# Exploring an antibody interface with a bacterial Roadblock/LAMTOR2 protein

The target was a bacterial Roadblock/LAMTOR2 domain-containing protein: MMVERLRELQASSPDIEASAIVSVDGLTIASALPQGVEEDRVSAMSAAMLSLGERIANELGRGSLDQVYIKGEKGYVVLMSVGEEAVLTALAREQAKLGLLFLDMRRAAEDLTKMI

The starting antibody Fv, numbered sequentially along each chain: VH: EVKLLESGGGLVKPGGSLKLSCTASGIKLEFFETSWVRQIPEKRLEWVASIENNGKIYYPDSVAGRFTISRDNVRNILYLQMSSLRSEDTALYYCARRKRLSYWGQGTLVTVSS VL: DIVMTQAAFSNPVTLGTSASISCRSTKSVVYDFFGDGFYWYLQKPGQSPQLLIYQITNRYSGVPNRFSSSGSGTDFTLRISRVEAEDVGVYYCAQGEDDQLTFGGGTKLEIK

Folding the sequences together gives this model.
Amino acid sequence: MMVERLRELQASSPDIEASAIVSVDGLTIASALPQGVEEDRVSAMSAAMLSLGERIANELGRGSLDQVYIKGEKGYVVLMSVGEEAVLTALAREQAKLGLLFLDMRRAAEDLTKMI
Amino acid sequence: EVKLLESGGGLVKPGGSLKLSCTASGIKLEFFETSWVRQIPEKRLEWVASIENNGKIYYPDSVAGRFTISRDNVRNILYLQMSSLRSEDTALYYCARRKRLSYWGQGTLVTVSS
Amino acid sequence: DIVMTQAAFSNPVTLGTSASISCRSTKSVVYDFFGDGFYWYLQKPGQSPQLLIYQITNRYSGVPNRFSSSGSGTDFTLRISRVEAEDVGVYYCAQGEDDQLTFGGGTKLEIK
Repeated sequence: MMVERLRELQASSPDIEASAIVSVDGLTIASALPQGVEEDRVSAMSAAMLSLGERIANELGRGSLDQVYIKGEKGYVVLMSVGEEAVLTALAREQAKLGLLFLDMRRAAEDLTKMI
Repeated sequence: EVKLLESGGGLVKPGGSLKLSCTASGIKLEFFETSWVRQIPEKRLEWVASIENNGKIYYPDSVAGRFTISRDNVRNILYLQMSSLRSEDTALYYCARRKRLSYWGQGTLVTVSS
Repeated sequence: DIVMTQAAFSNPVTLGTSASISCRSTKSVVYDFFGDGFYWYLQKPGQSPQLLIYQITNRYSGVPNRFSSSGSGTDFTLRISRVEAEDVGVYYCAQGEDDQLTFGGGTKLEIK
């Protein structure tokens, strides 16, 4: 069910190369990752991004964390909340349009919230 | 809305056994770490068992070898099998979502007394 | 073994004033992005505990900003500005390390 939804996200948003649902504790719930990408590493990094992002948003008066993105030379890593207990992480190509990427991911996050 | 409901508590003699259940709705236990935490009324809280989504299990020394946590993913129920019970095990037993313990049940009372 | 120490009672406070609750641990809390941290819980009379603060300073969803937490190493403080009647209860600190969780003895907040 969830893996299928991740695959649908990647099929409808071809700039998304990989995605995963990770608990706020850093444990993988579901993933659609390319070969050679280790689930535990992606999950640990997602939890780190969530933890630091939450602290920064709180300390600087920005409210509850909604999303984090990191732009690297070869693309993006984007994290969005899935309810209060999980996050959706996606790896996207450098040519991805951020507005469309966020929209597609938010729709997926809403669907995934119902499944967990 | 996440709900956790404990059951199975009661009166048991020292050396006896008891199995507690925690029925969950609004989350699927198979995706989250969950725990049993106990409380002597109006006194301290003590963690007694955890199970991760991948099935890895942890206990403190105080209950190791006497308590067994398990999970039924189909029925969405968390269990605590307690054996060799002692008077010190008398407490209100909660199930809770770890690691932040963001959701707690209302607890089920276990009394170990002759 | 980790021991978390709290005074059993706070000084009674007048509604609308501030309260502080201290917690001391025998083992230093070290922040890391993947690990356990430091927590505060409130147990109101007749209720289950509820999460207030995680990772030392982060307020849980729905917790008013009049609750704040500070500290490092072994010493931590929960501060409640403008105490309200609904804040009555027992406040527990807790420390997670690896696969274990240890609670303090709890501090009862009373209104006068």

Every structure and outcome described here was predicted by computation, not measured.

## 1. Heavy-chain F31R

Heavy-chain Phe31, in CDR-H1, rested against target Met2 and Ile29. Replacing it with arginine was predicted to impair binding, and the variant could not be placed reliably on the target. A charged side chain was probably a poor match for these hydrophobic neighbours. The starting design remained the baseline.

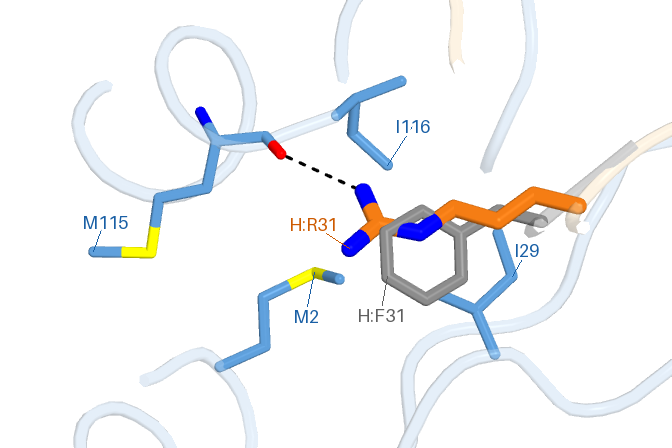
Heavy-chain F31R, with the old side chain in gray, the new one in orange, and target Met2, Ile29, Met115 and Ile116 in blue. Each close-up shows one of several predicted models, with close polar atoms joined by dashes; a bond that most other predictions lack is treated as absent in the text.

## 2. Light-chain G35P

Light-chain Gly35, in CDR-L1, had no consistent contact with the target. The G35P variant scored above the baseline and replaced it.

Proline lay against target Asp25, and its ring may also have stiffened the loop. Heavy-chain Lys28 gained contacts with target Met115 and Ile116, while the light chain lost packing at target Ala48 and a hydrogen bond to target Asn58.

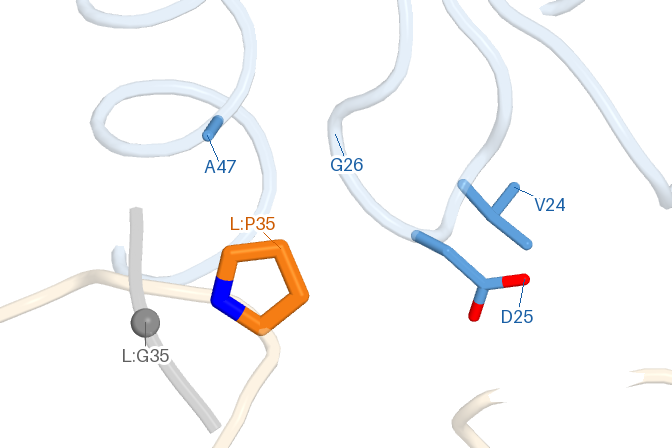
Light-chain G35P near target Val24, Asp25, Gly26 and Ala47, with the old binder overlaid on the new pose.

## 3. Heavy-chain S102N and Y103M, light-chain Y31D and Y54P

In CDR-H3, heavy-chain Ser102 had no regular partner, while Tyr103 hydrogen-bonded to target Glu85. Light-chain Tyr31 hydrogen-bonded to target Ser51 and leaned on Arg55, and light-chain framework residue Tyr54 hydrogen-bonded to target Glu54.

The variant scored far below the baseline and was dropped. No dependable binding arrangement emerged. Losing the tyrosines' rings and hydroxyls could explain this, as could a proline distorting the framework.

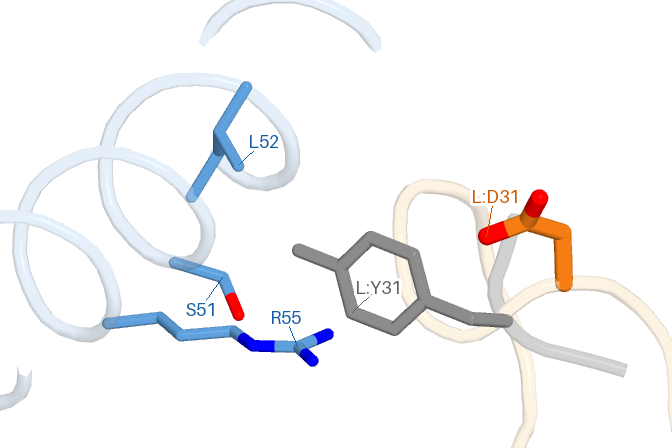
Light-chain Y31D beside target Ser51, Leu52 and Arg55.

## 4. Heavy-chain R100H

Heavy-chain Arg100, in CDR-H3, touched target Val24 and formed a salt bridge with target Glu54. R100H was predicted to be harmful, so arginine stayed. The variant's position on the target was uncertain. Histidine is shorter and mostly neutral, and probably supplied neither the reach nor the charge of arginine.

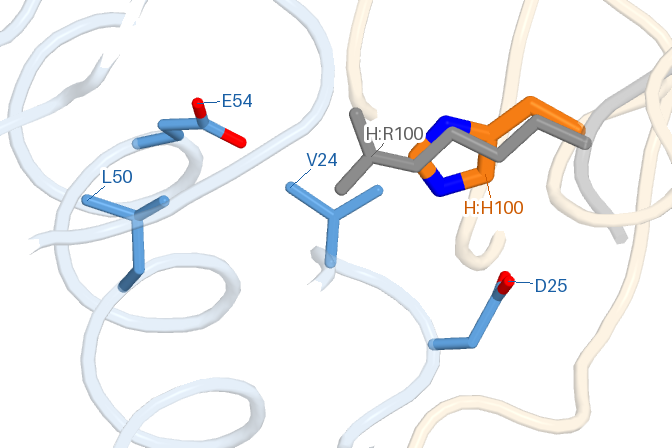
Heavy-chain R100H with target Val24, Asp25, Leu50 and Glu54.

## 5. Light-chain P35L

This substitution put leucine in place of light-chain Pro35, which sat against target Asp25. It scored below the baseline, and proline was retained. Although larger, leucine made no lasting contact with the target, suggesting that hydrophobic bulk was not what proline had contributed.

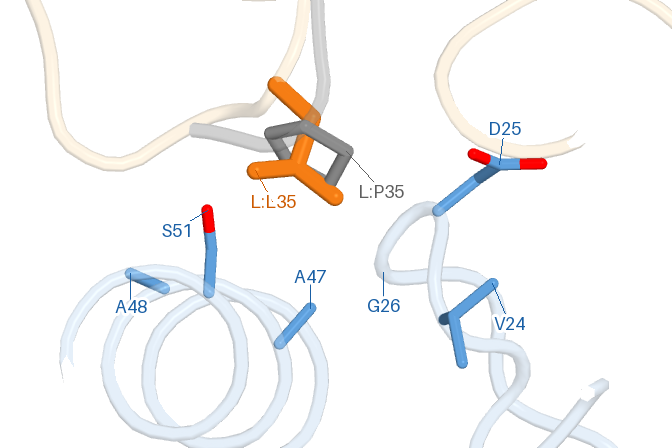
Light-chain P35L with target Val24, Asp25, Gly26, Ala47, Ala48 and Ser51.

## 6. Heavy-chain R98G

Heavy-chain Arg98, in CDR-H3, only grazed target Asp25. R98G was predicted to improve binding and was carried forward.

Glycine was just as marginal a partner for that aspartate. Light-chain Phe34 gained contact with target Asp25, while light-chain Tyr31 left target Arg55 and heavy-chain Lys28 lost its hydrogen bond to target Met115. These shifts do not clearly explain the gain, though glycine may have let the loop settle more comfortably.

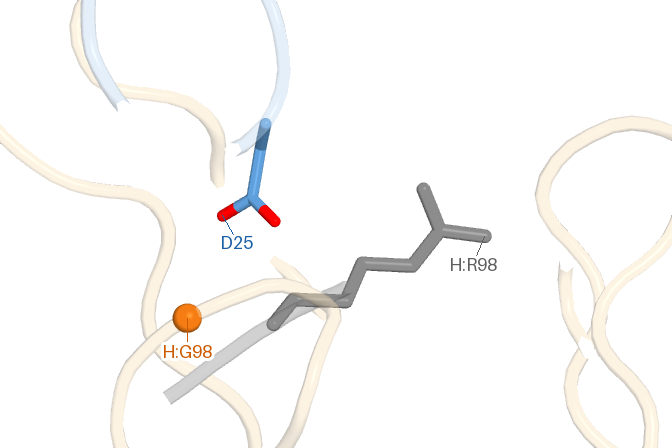
Heavy-chain R98G next to target Asp25.

## 7. Heavy-chain R100L

In this baseline, heavy-chain Arg100 rested on target Val24, without a steady salt bridge. Substituting leucine was predicted to be very harmful, and the variant was set aside.

The complex could not be modelled with confidence. Leucine would seem a natural partner for valine, but together with the histidine result, this suggests that the position needed arginine's length or charge amid the target's acidic residues.

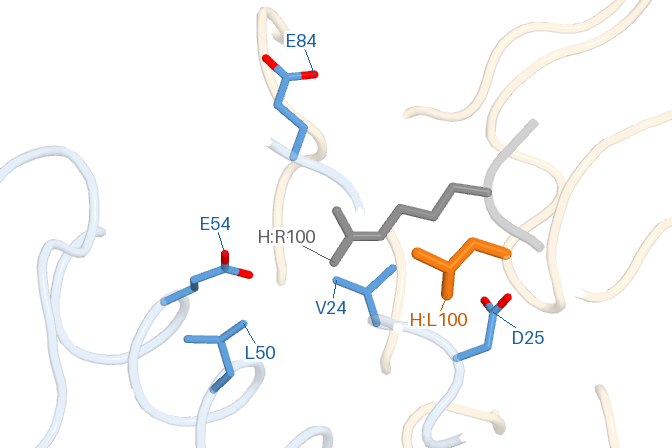
Heavy-chain R100L with target Val24, Asp25, Leu50, Glu54 and Glu84.

## 8. Heavy-chain E52T

Heavy-chain Glu52, in CDR-H2, lay alongside target Leu27. E52T scored below the baseline and was not adopted. Threonine had no persistent target contact, perhaps because it was too short in this setting. Even a charged residue like glutamate can pack against leucine through its methylene groups.

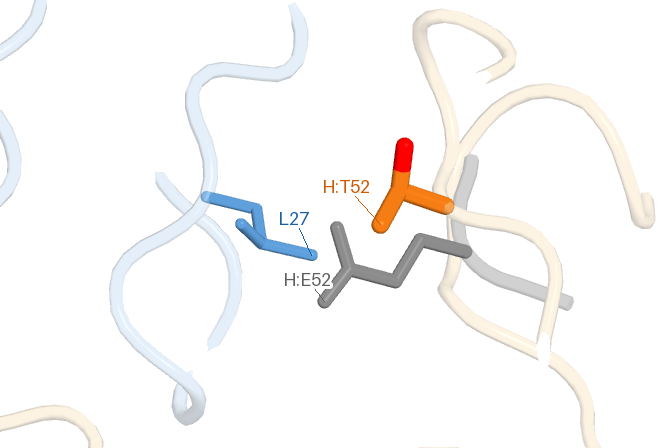
Heavy-chain E52T beside target Leu27.

## 9. Heavy-chain F31W, light-chain Y31L and F34S

Heavy-chain Phe31 nestled against target Met2, Ile29 and Ile116. Light-chain Tyr31 had no stable partner at this stage, and light-chain Phe34 touched target Asp25.

Together, the substitutions were predicted to impair binding severely, leaving the baseline unchanged. No trustworthy pose was found. Tryptophan may have crowded the hydrophobic patch, or the smaller light-chain residues may have left CDR-L1 poorly supported; their effects could not be separated.

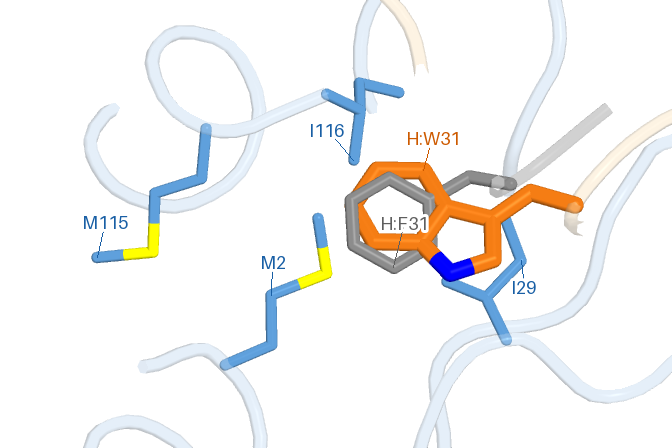
Heavy-chain F31W among target Met2, Ile29, Met115 and Ile116.

## 10. Heavy-chain E33R, E52T and K99F

Heavy-chain Glu33 brushed target Leu27, which heavy-chain Glu52 contacted more fully. Heavy-chain Lys99 lay against target Asp25 and hydrogen-bonded to it through its own backbone. The combination was predicted to be helpful and became the baseline.

On the heavy chain, Arg33 formed a salt bridge with target Asp25, and Thr52 and Asn54 touched target Leu27. Heavy-chain Phe99 covered target Val24 and Asp25 while its backbone hydrogen-bonded to target Glu85, which lost its salt bridge with heavy-chain Arg97.

Better charge matching and broader packing may both have contributed. E52T had scored poorly alone, so either its effect depended on its neighbours or they outweighed its cost.

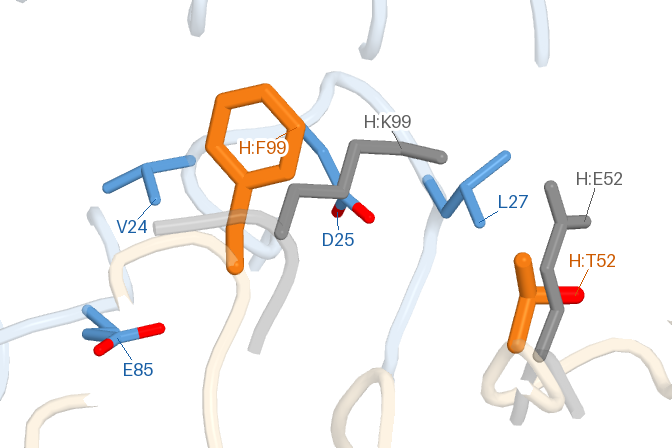
Heavy-chain K99F and E52T with target Val24, Asp25, Leu27 and Glu85.

## 11. Light-chain P35I

Light-chain Pro35 now sat against target Ser51. P35I was predicted to be harmless, scoring about level with the baseline, which kept its proline.

Isoleucine found no regular partner, although light-chain Phe33 regained contact with target Ala48. That may have offset the loss. Since leucine had been tried on a different baseline, the two results do not show that isoleucine was inherently the better fit.

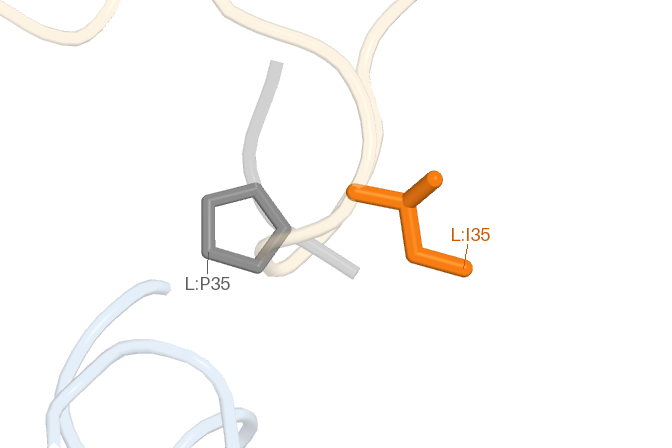
Light-chain P35I, with the old binder overlaid on the new pose and no target residue near enough to draw.

## 12. Heavy-chain F99K

This reversion removed heavy-chain Phe99, which contacted target Val24, Asp25 and Glu85. It scored below the baseline, so phenylalanine stayed.

Lysine kept only the contact with target Asp25. Elsewhere, the heavy chain lost contact with target Ala86, its Thr52 left target Leu27, and its Asn53 no longer hydrogen-bonded to target Thr28. This isolated a benefit of phenylalanine, whose ring probably covered the valine and helped seat the neighbouring loops.

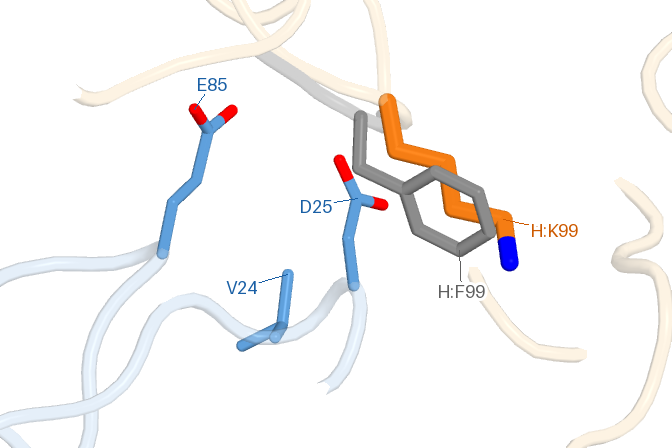
Heavy-chain F99K near target Val24, Asp25 and Glu85.

## 13. Heavy-chain F31Y, light-chain N58V, Y60F and L101Y

Heavy-chain Phe31 still met target Met2, Ile29 and Ile116. In CDR-L2, light-chain Asn58 skimmed target Glu54 and Asn58, and light-chain Tyr60 leaned on target Glu84. Light-chain Leu101, in CDR-L3, had no sustained target contact. The variant scored above the baseline, and all four substitutions were kept.

Heavy-chain Tyr31 and light-chain Phe60 preserved their predecessors' contacts. Light-chain Val58 met target Arg55, light-chain Tyr101 remained unengaged, and light-chain Gln55 gained a hydrogen bond to target Glu54. A better fit around CDR-L2 is plausible, but no single substitution can be credited.

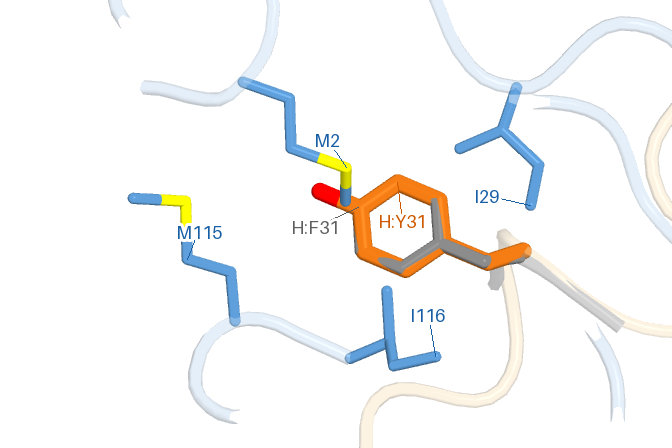
Heavy-chain F31Y with target Met2, Ile29, Met115 and Ile116.

## 14. Heavy-chain F32L

Heavy-chain Phe32, in CDR-H1, touched target Ile29, Glu85, Ala86 and Ile116. F32L was predicted to improve binding and joined the baseline.

Leucine kept the contacts with target Glu85 and Ile116, added Ser23, and gave up Ile29 and Ala86. The smaller, branched side chain may have matched the surface with less strain, a reminder that touching more residues need not mean a better fit.

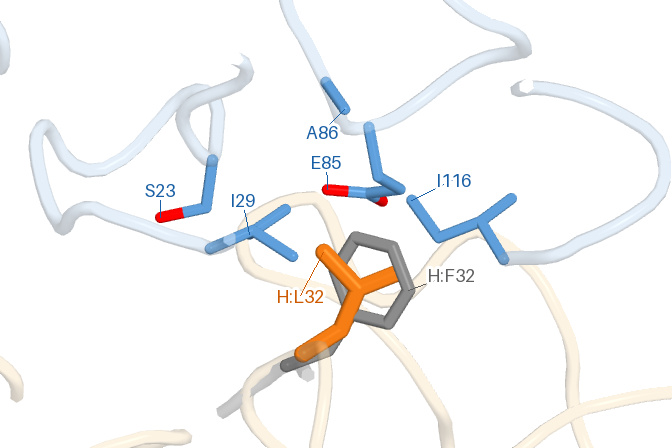
Heavy-chain F32L among target Ser23, Ile29, Glu85, Ala86 and Ile116.

## 15. Heavy-chain Y31F and L32F, light-chain Y31S and V58I

Heavy-chain Tyr31 contacted target Met2, Ile29 and Ile116, and heavy-chain Leu32 met target Ser23, Glu85 and Ile116. Light-chain Tyr31 lay against target Leu52 and Arg55, while light-chain Val58 only grazed target Glu54, Arg55 and Asn58. The combination was predicted to be harmful and was discarded.

Both phenylalanines still contacted the target, and light-chain Ile58 reached target Glu54 and Asn58. However, light-chain Ser31 had no firm partner, heavy-chain Ile27 lost target Ile116, and heavy-chain Arg100 lost target Glu85. Undoing F32L and removing the light-chain ring were both likely contributors.

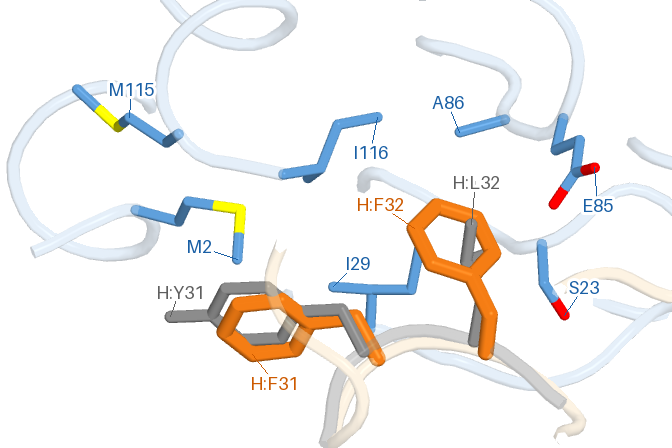
Heavy-chain L32F and Y31F with target Met2, Ser23, Ile29, Glu85, Ala86, Met115 and Ile116.

## What this target wants from a binder

Variant 14 was the best design, scoring far above the start with a confidently predicted interface. It carried heavy-chain F31Y, F32L, E33R, E52T, R98G and K99F, plus light-chain G35P, N58V, Y60F and L101Y.

Its sequence: VH: EVKLLESGGGLVKPGGSLKLSCTASGIKLEYLRTSWVRQIPEKRLEWVASITNNGKIYYPDSVAGRFTISRDNVRNILYLQMSSLRSEDTALYYCARGFRLSYWGQGTLVTVSS VL: DIVMTQAAFSNPVTLGTSASISCRSTKSVVYDFFPDGFYWYLQKPGQSPQLLIYQITVRFSGVPNRFSSSGSGTDFTLRISRVEAEDVGVYYCAQGEDDQYTFGGGTKLEIK

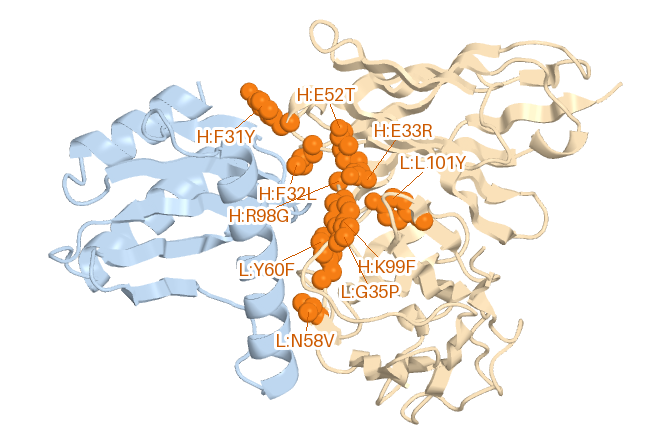
The final complex, with the target in pale blue, the binder in pale orange and side chains that differ from the start as orange spheres.

On the heavy chain, the predictions favored phenylalanine or tyrosine at position 31 against target Met2, Ile29 and Ile116, with leucine beside it at 32. In CDR-H3, they favored glycine at 98, phenylalanine at 99 over target Val24 and Asp25, and arginine at 100 near target Glu54 and Glu85. Heavy-chain Arg33 paired with target Asp25, though its benefit was never isolated, and CDR-H2 gathered around target Leu27.

On the light chain, the best model kept Tyr31 against target Leu52 and Arg55, and Tyr54 hydrogen-bonded to target Glu54. Proline was favored at light-chain position 35, although isoleucine matched it on a later baseline.

The predictions argued against arginine at heavy-chain 31, lysine at heavy-chain 99, histidine or leucine at heavy-chain 100, and leucine at light-chain 35. Every variant replacing light-chain Tyr31 also scored lower, always alongside other substitutions, so keeping that ring is the cautious choice.